Biochemist: The target is a DUF2922 domain-containing protein from Bacillaceae: MDQTLELRFRTDMGQTVTIRVPEPKPELTAEVIGEAMDVLMATPVFSGNAGLIQTKLDARIVSRAIETIELENE

The starting nanobody, numbered sequentially, is: QVQLVESGGGLVQAGGSLRLSCAASGFSVSGADNGWYRQAPGKQRELVAAIYKDGSLEYADFVKGRFTISRGNAKNTVYLQMNSLSVEDTAVYYCATMRRDRESGAYDLYWGQGTQVTVSS

This is the structural model for those sequences.
Amino acid sequence: MDQTLELRFRTDMGQTVTIRVPEPKPELTAEVIGEAMDVLMATPVFSGNAGLIQTKLDARIVSRAIETIELENE
Amino acid sequence: QVQLVESGGGLVQAGGSLRLSCAASGFSVSGADNGWYRQAPGKQRELVAAIYKDGSLEYADFVKGRFTISRGNAKNTVYLQMNSLSVEDTAVYYCATMRRDRESGAYDLYWGQGTQVTVSS
Repeated sequence: MDQTLELRFRTDMGQTVTIRVPEPKPELTAEVIGEAMDVLMATPVFSGNAGLIQTKLDARIVSRAIETIELENE
Repeated sequence: QVQLVESGGGLVQAGGSLRLSCAASGFSVSGADNGWYRQAPGKQRELVAAIYKDGSLEYADFVKGRFTISRGNAKNTVYLQMNSLSVEDTAVYYCATMRRDRESGAYDLYWGQGTQVTVSS
């Protein structure tokens, strides 16, 4: 199962910026995630064309599962 | 696969210098925003220096004049030259890379494992 941590922020231009952290450590707490988002908000390296990161929206774990359906060779 | 490997940390006397290296694989450092962060025991991780995709630079206030971030494109490596070190610079130093995924518009954030810098008096 592939997991990615998505950290979502609102910019001063009203746009959403998503920062993806692949293969996040297990057992992350909301407290640890919130602190990580605070560090990222203090870093202008993420401003881009969407504006300056201004507020936290949420954090989410996105999981992908693949179930293969075998096809008959008829 | 993106991989960042820091090196160059160690023990150094106050007033001394160290050069940290962050060797990148799986992408070109010239196409990404790159930065150095540090975390001392019991403290929050903080930005030290950044070199952006467009070549512009940023330094934390505590670092001005002592540290220099640079990019060696031929070796695909980001450097942090640290001069005039003091005991307050003791921390684990982390390399970070941010790349924009053009398909989704999201940013992918990668960290290295960190390299210890210890400054003795």

Structural biologist: Every structure and change in binding here is computed, not measured.

Biochemist: Binder Met98, in CDR3, touches target Ile19 and Phe46. Tighter or looser binding after methionine 98 to phenylalanine?

Structural biologist: Tighter, as predicted by the model, so this becomes the reference. The ring keeps both contacts and adds target Leu40 and Val45, probably filling this hydrophobic patch more completely.

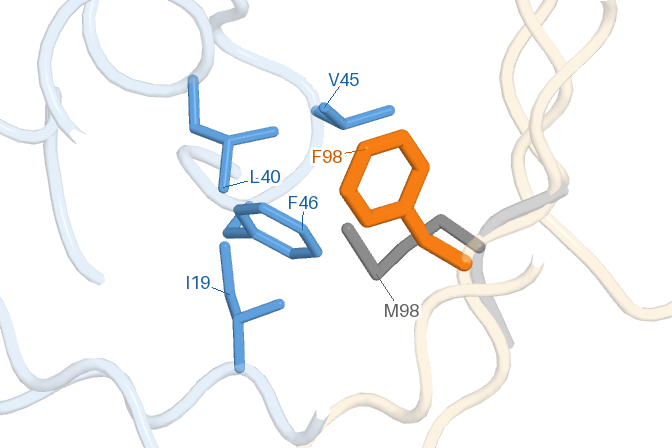
Methionine 98 (gray) to phenylalanine (orange), with target Ile19, Leu40, Val45 and Phe46 (blue). In every panel, a dashed line is a polar contact in that particular model; a bond that most other predictions lack is treated as absent in the text.

Biochemist: Tell me plainly whether this helps or harms: aspartate 33 to tryptophan, phenylalanine 98 to methionine, tyrosine 107 to glutamine and leucine 109 to aspartate.

Structural biologist: The originals cover hydrophobic target residues, including Val17, Ile19, Leu40 and Val45. The set greatly harms predicted binding, leaving no reliable pose. Burying a charge at 109 is one possible cause.

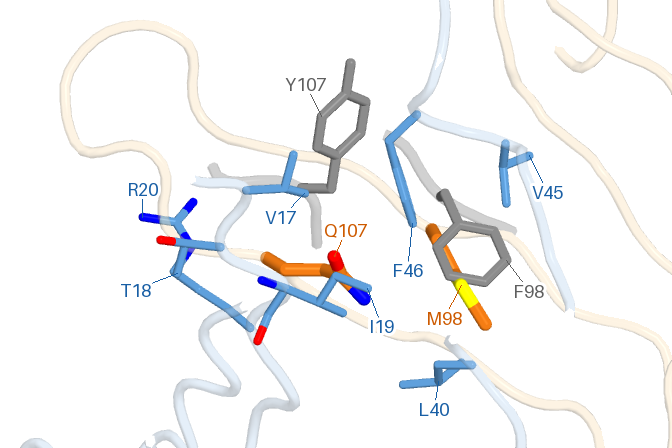
Tyrosine 107 to glutamine and phenylalanine 98 to methionine, near target Val17 and Ile19.

Biochemist: Is aspartate 33 to phenylalanine, glutamate 58 to lysine, tyrosine 107 to phenylalanine and tyrosine 110 to arginine an upgrade?

Structural biologist: Those positions meet target Val45, Pro44, Val17 and Pro22, respectively. No, a large predicted downgrade. Without a credible complex, I cannot single out a mutation.

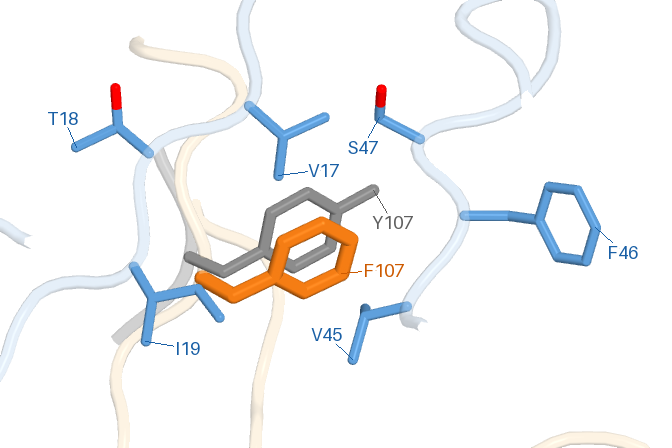
Tyrosine 107 to phenylalanine, near target Val17 and Thr18.

Biochemist: Binder Tyr107 touches target Val17, and binder Leu109 touches target Ile19, Val21 and Leu40. Tighter or looser after tyrosine 107 to serine and leucine 109 to valine?

Structural biologist: Looser, the model says. Backbone hydrogen bonds to the target strand at Thr18 and Arg20 survive, but the shorter side chains miss Val17 and Leu40, which may explain it.

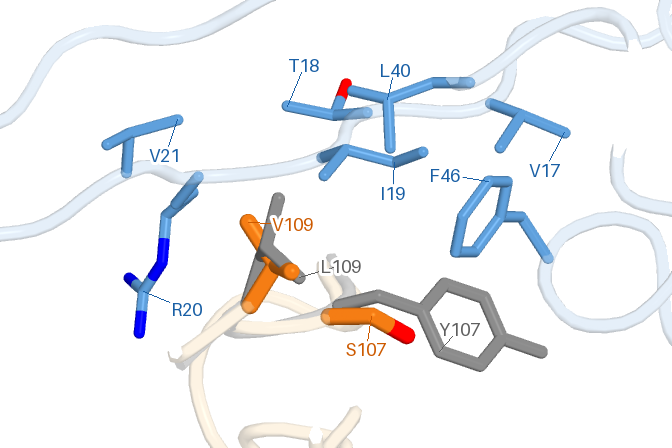
Leucine 109 to valine and tyrosine 107 to serine, near target Val17 and Leu40.

Biochemist: Binder Ser104 hydrogen-bonds to target Arg20. Does serine 104 to glutamate help or harm?

Structural biologist: It harms predicted binding. The glutamate finds no stable partner. Binder Glu103 gains a salt bridge to target Arg20, and binder Gly105 a backbone bond to target Thr18, but binder Asp101 and Ala106 lose packing, suggesting an unfavorable loop rearrangement.

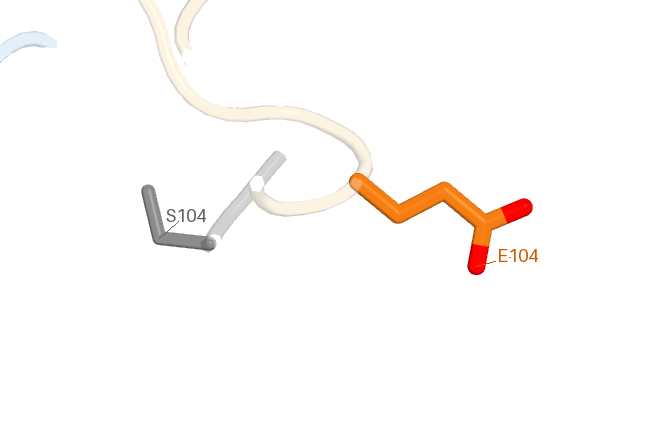
Serine 104 to glutamate, with no target residue close enough to draw.

Biochemist: Is phenylalanine 98 to tyrosine, aspartate 101 to serine, serine 104 to alanine and tyrosine 107 to histidine an upgrade?

Structural biologist: The originals hold the target's hydrophobic patch, Arg20 and Val17. No, a severe computed downgrade, with no dependable pose. Removing two polar partners of Arg20 could contribute, as could burying a hydroxyl.

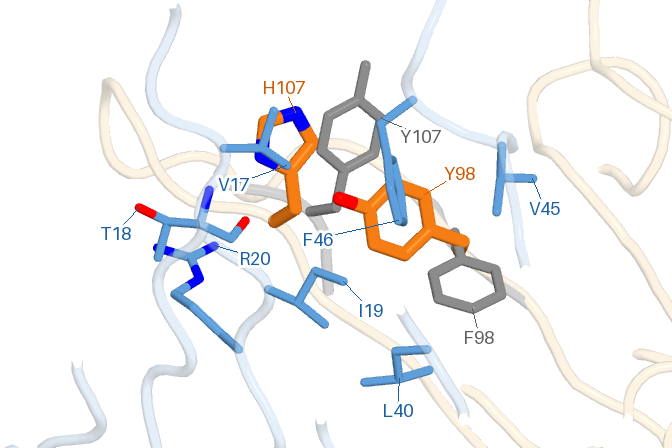
Tyrosine 107 to histidine and phenylalanine 98 to tyrosine, near target Ile19 and Arg20.

Biochemist: Tighter or looser after tyrosine 107 to histidine alone, where the ring rests on target Val17?

Structural biologist: Looser in the prediction. Histidine keeps the backbone bonds but trades target Val17 for Phe46, while binder Tyr52 loses target Pro44. In this setting, that seems a poor exchange.

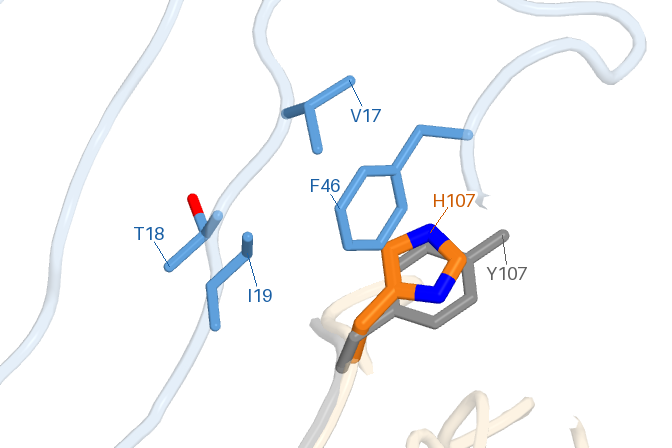
Tyrosine 107 to histidine, near target Val17 and Phe46.

Biochemist: Do phenylalanine 98 to valine and tyrosine 107 to asparagine help or harm? Those rings cover the target's hydrophobic patch and Val17.

Structural biologist: They harm modelled binding badly, and the binder cannot be placed reliably. Losing both rings probably removes too much packing.

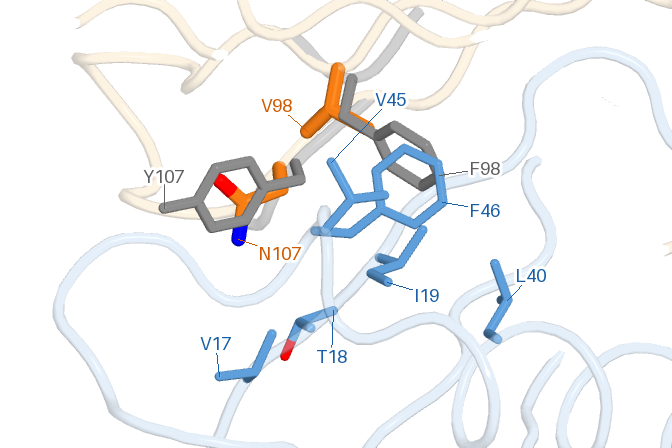
Tyrosine 107 to asparagine and phenylalanine 98 to valine, near target Val17 and Leu40.

Biochemist: In CDR2, Tyr52 touches target Pro44 and Val45, and Glu58 that same proline. Is tyrosine 52 to glycine with glutamate 58 to histidine an upgrade?

Structural biologist: Yes, a predicted upgrade, and the new reference. Histidine reaches target Leu52 as well as Pro44. Glycine only grazes target Phe46, but binder Ala50 and Ser56 now settle against it. Removing bulk may let the surfaces approach, though neither mutation is isolated.

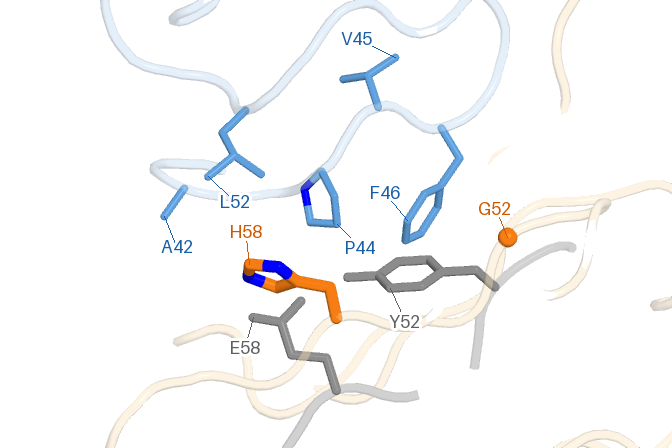
Glutamate 58 to histidine and tyrosine 52 to glycine, near target Pro44, Phe46 and Leu52.

Biochemist: Binder Phe98 now sits against target Ile19, Leu40 and Thr43. Tighter or looser after phenylalanine 98 to serine?

Structural biologist: Much looser, by prediction. Serine touches only target Phe46, which binder Ala50 and Ser56 lose. Despite some new contacts elsewhere, a small polar residue probably leaves the patch underfilled.

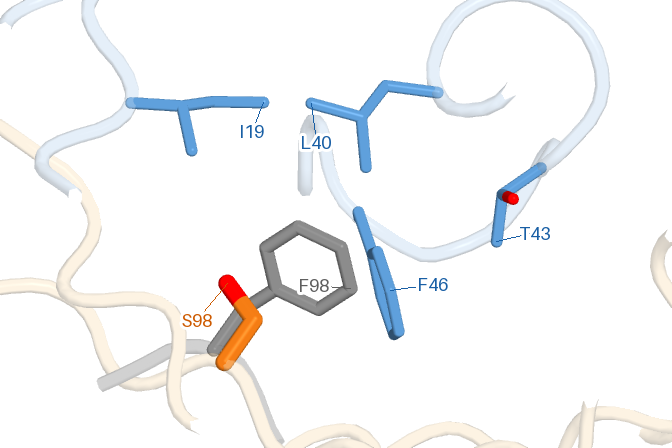
Phenylalanine 98 to serine, near target Ile19, Leu40 and Thr43.

Biochemist: Tell me whether this helps or harms: serine 56 to glycine, arginine 99 to lysine, arginine 100 to phenylalanine and tyrosine 107 to aspartate.

Structural biologist: Binder Ser56 touches target Phe46, the arginines make little or no contact, and binder Tyr107 touches target Val17, Val45 and Ser47. The set helps predicted binding and becomes the reference. Aspartate keeps only the backbone bonds, glycine skims Phe46, and lysine and phenylalanine have no lasting partners. Binder Leu109 also loses target Val21, so the contacts don't explain the gain.

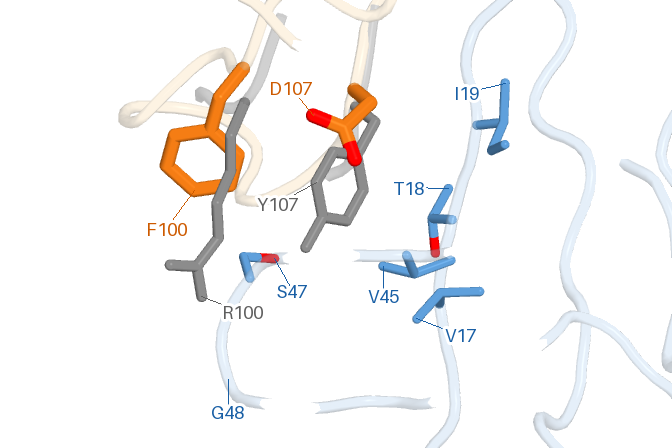
Tyrosine 107 to aspartate and arginine 100 to phenylalanine, near target Val17, Thr18 and Ser47.

Biochemist: Binder Asp108 forms a salt bridge with target Arg20. Is aspartate 108 to tryptophan an upgrade?

Structural biologist: No, a steep predicted downgrade, without a trustworthy pose. Both the lost charge pairing and the added bulk could be responsible.

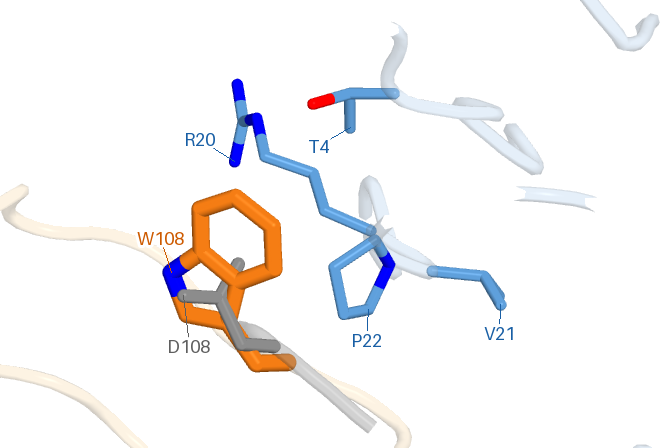
Aspartate 108 to tryptophan, near target Arg20 and Pro22.

Biochemist: Tighter or looser after glycine 56 to aspartate, phenylalanine 98 to leucine, alanine 106 to tyrosine and leucine 109 to valine?

Structural biologist: The glycine brushes target Phe46, the alanine meets target Thr18 and Arg20, and the other two share target Ile19 and Leu40. Looser is the expectation. Tyrosine keeps alanine's contacts, but neither shortened residue reaches Leu40, and binder His58 loses target Leu52. New contacts elsewhere apparently don't compensate.

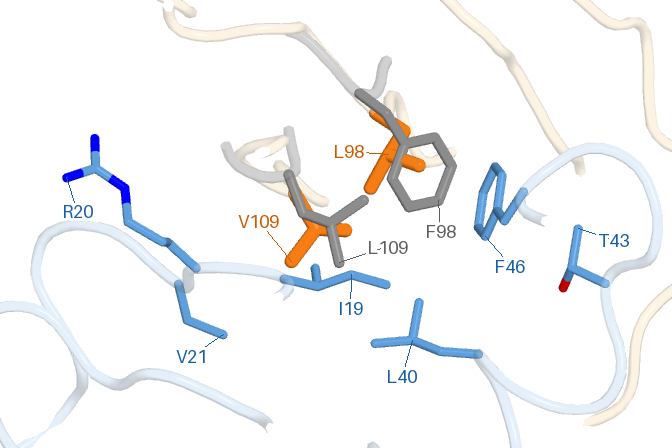
Leucine 109 to valine and phenylalanine 98 to leucine, near target Ile19 and Leu40.

Biochemist: Binder Leu109 lies against target Ile19 and Leu40. Does leucine 109 to histidine help or harm?

Structural biologist: It harms predicted binding severely, and no convincing complex emerges. A polar ring probably suits these aliphatic neighbors poorly.

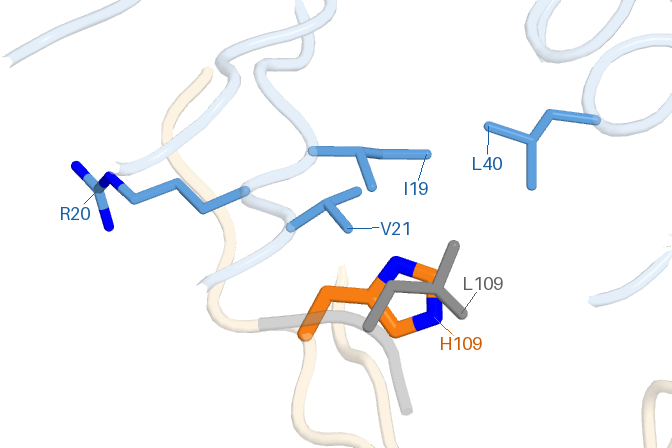
Leucine 109 to histidine, near target Ile19 and Leu40.

Biochemist: Binder Gly56 grazes target Phe46, and binder His58 touches target Pro44 and Leu52. Is glycine 56 to aspartate with histidine 58 to glutamate an upgrade?

Structural biologist: No, a large modelled downgrade. Aspartate has no stable contact, glutamate keeps only Pro44, and binder Ala50 shifts from target Pro44 and Phe46 to Val45. Two acids may be unwelcome beside this nonpolar surface.

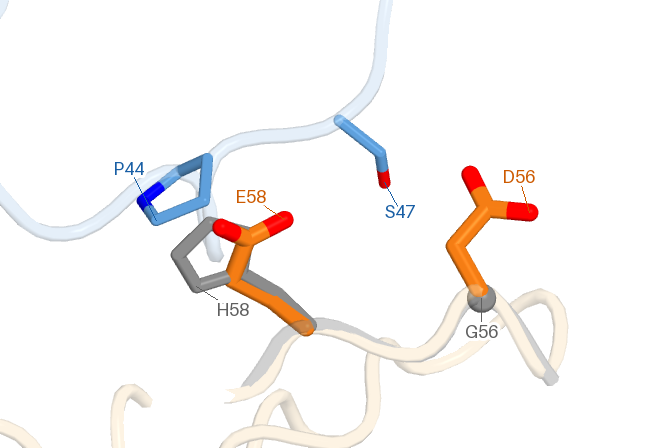
Histidine 58 to glutamate and glycine 56 to aspartate, near target Pro44 and Ser47.

Biochemist: In CDR1, Asp33 now touches target Phe46. Tighter or looser after aspartate 33 to tryptophan?

Structural biologist: Far looser in the model, with no reliable placement. There may be no room for so large a ring.

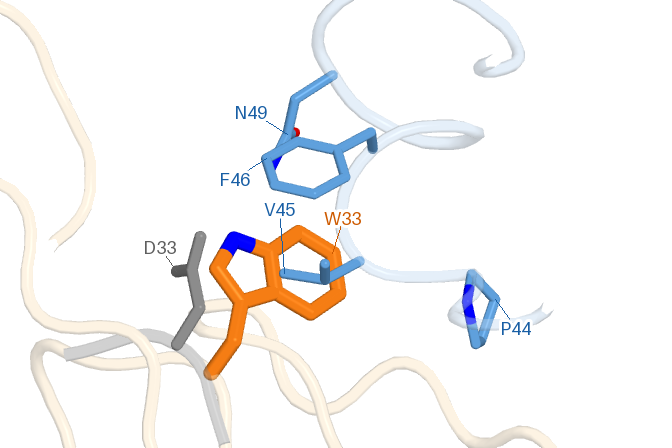
Aspartate 33 to tryptophan, near target Val45 and Phe46.

Biochemist: Does this help or harm: glycine 56 to tyrosine, histidine 58 to isoleucine, alanine 106 to arginine and aspartate 107 to glutamate?

Structural biologist: The first two face target Phe46, Pro44 and Leu52, the others target Thr18 and Arg20. It greatly harms computed binding, leaving the pose uncertain. Arginine might repel Arg20, but the mutations cannot be separated.

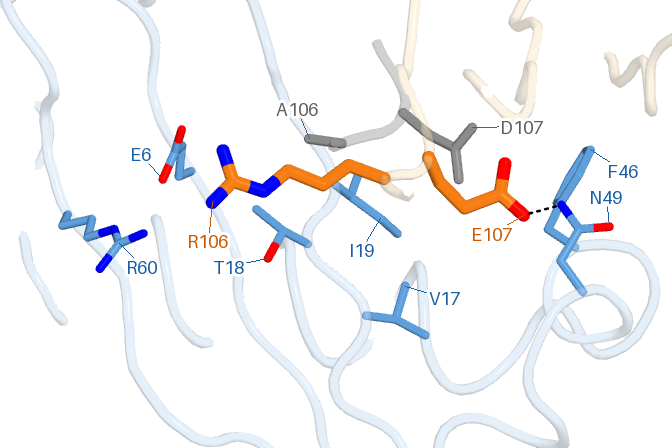
Aspartate 107 to glutamate and alanine 106 to arginine, near target Val17 and Thr18.

Biochemist: Is glycine 52 to proline, phenylalanine 98 to tyrosine, alanine 106 to valine and aspartate 108 to asparagine an upgrade?

Structural biologist: The glycine skims target Phe46, the phenylalanine fills the hydrophobic patch, and the others contact target Arg20. No, a major predicted downgrade, with no credible pose. A lost salt bridge, a buried hydroxyl or a constrained backbone could each contribute.

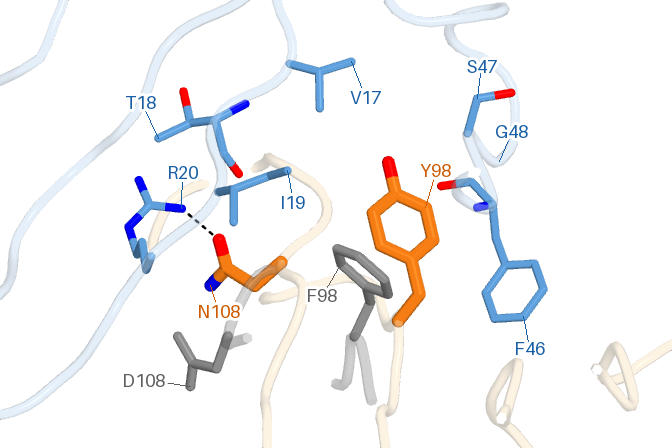
Phenylalanine 98 to tyrosine and aspartate 108 to asparagine, near target Ile19 and Arg20.

Biochemist: Which design comes out best?

Structural biologist: The one carrying Gly52, Gly56, His58, Phe98, Lys99, Phe100 and Asp107. Its predicted binding is far better than the starting nanobody's, with moderate confidence in the interface: QVQLVESGGGLVQAGGSLRLSCAASGFSVSGADNGWYRQAPGKQRELVAAIGKDGGLHYADFVKGRFTISRGNAKNTVYLQMNSLSVEDTAVYYCATFKFDRESGADDLYWGQGTQVTVSS

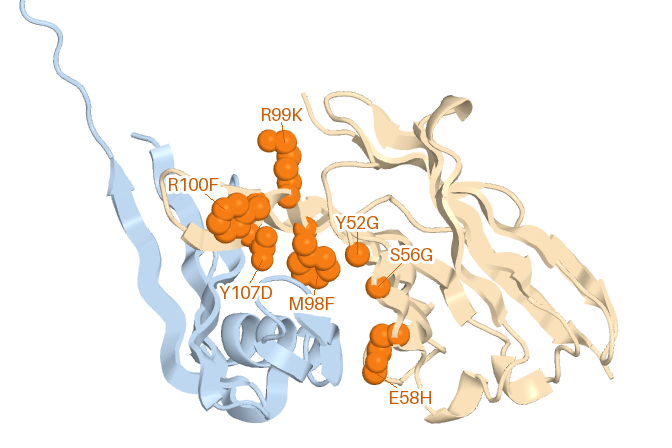
The final complex, with the target pale blue, the binder pale orange and mutated side chains as orange spheres.

Biochemist: What does this target want from a binder?

Structural biologist: The predictions favor a CDR3 whose backbone at 107 and 109 pairs with target Thr18 and Arg20. The best side chain at 107 seems to depend on its surroundings. Binder Phe98 and Leu109 supply hydrophobic bulk against target Ile19 and Leu40, while binder Asp101, Ser104 and Asp108 surround target Arg20 with charge and hydrogen bonding.

They also favor small CDR2 residues together with His58, facing target Pro44, Phe46 and Leu52. Framework residues, including Tyr37, cover target Val39, though no variant tests them. The predictions argue against smaller or polar residues at binder positions 98 and 109, tryptophan at 33 or 108, glutamate at 104, and paired acids at 56 and 58.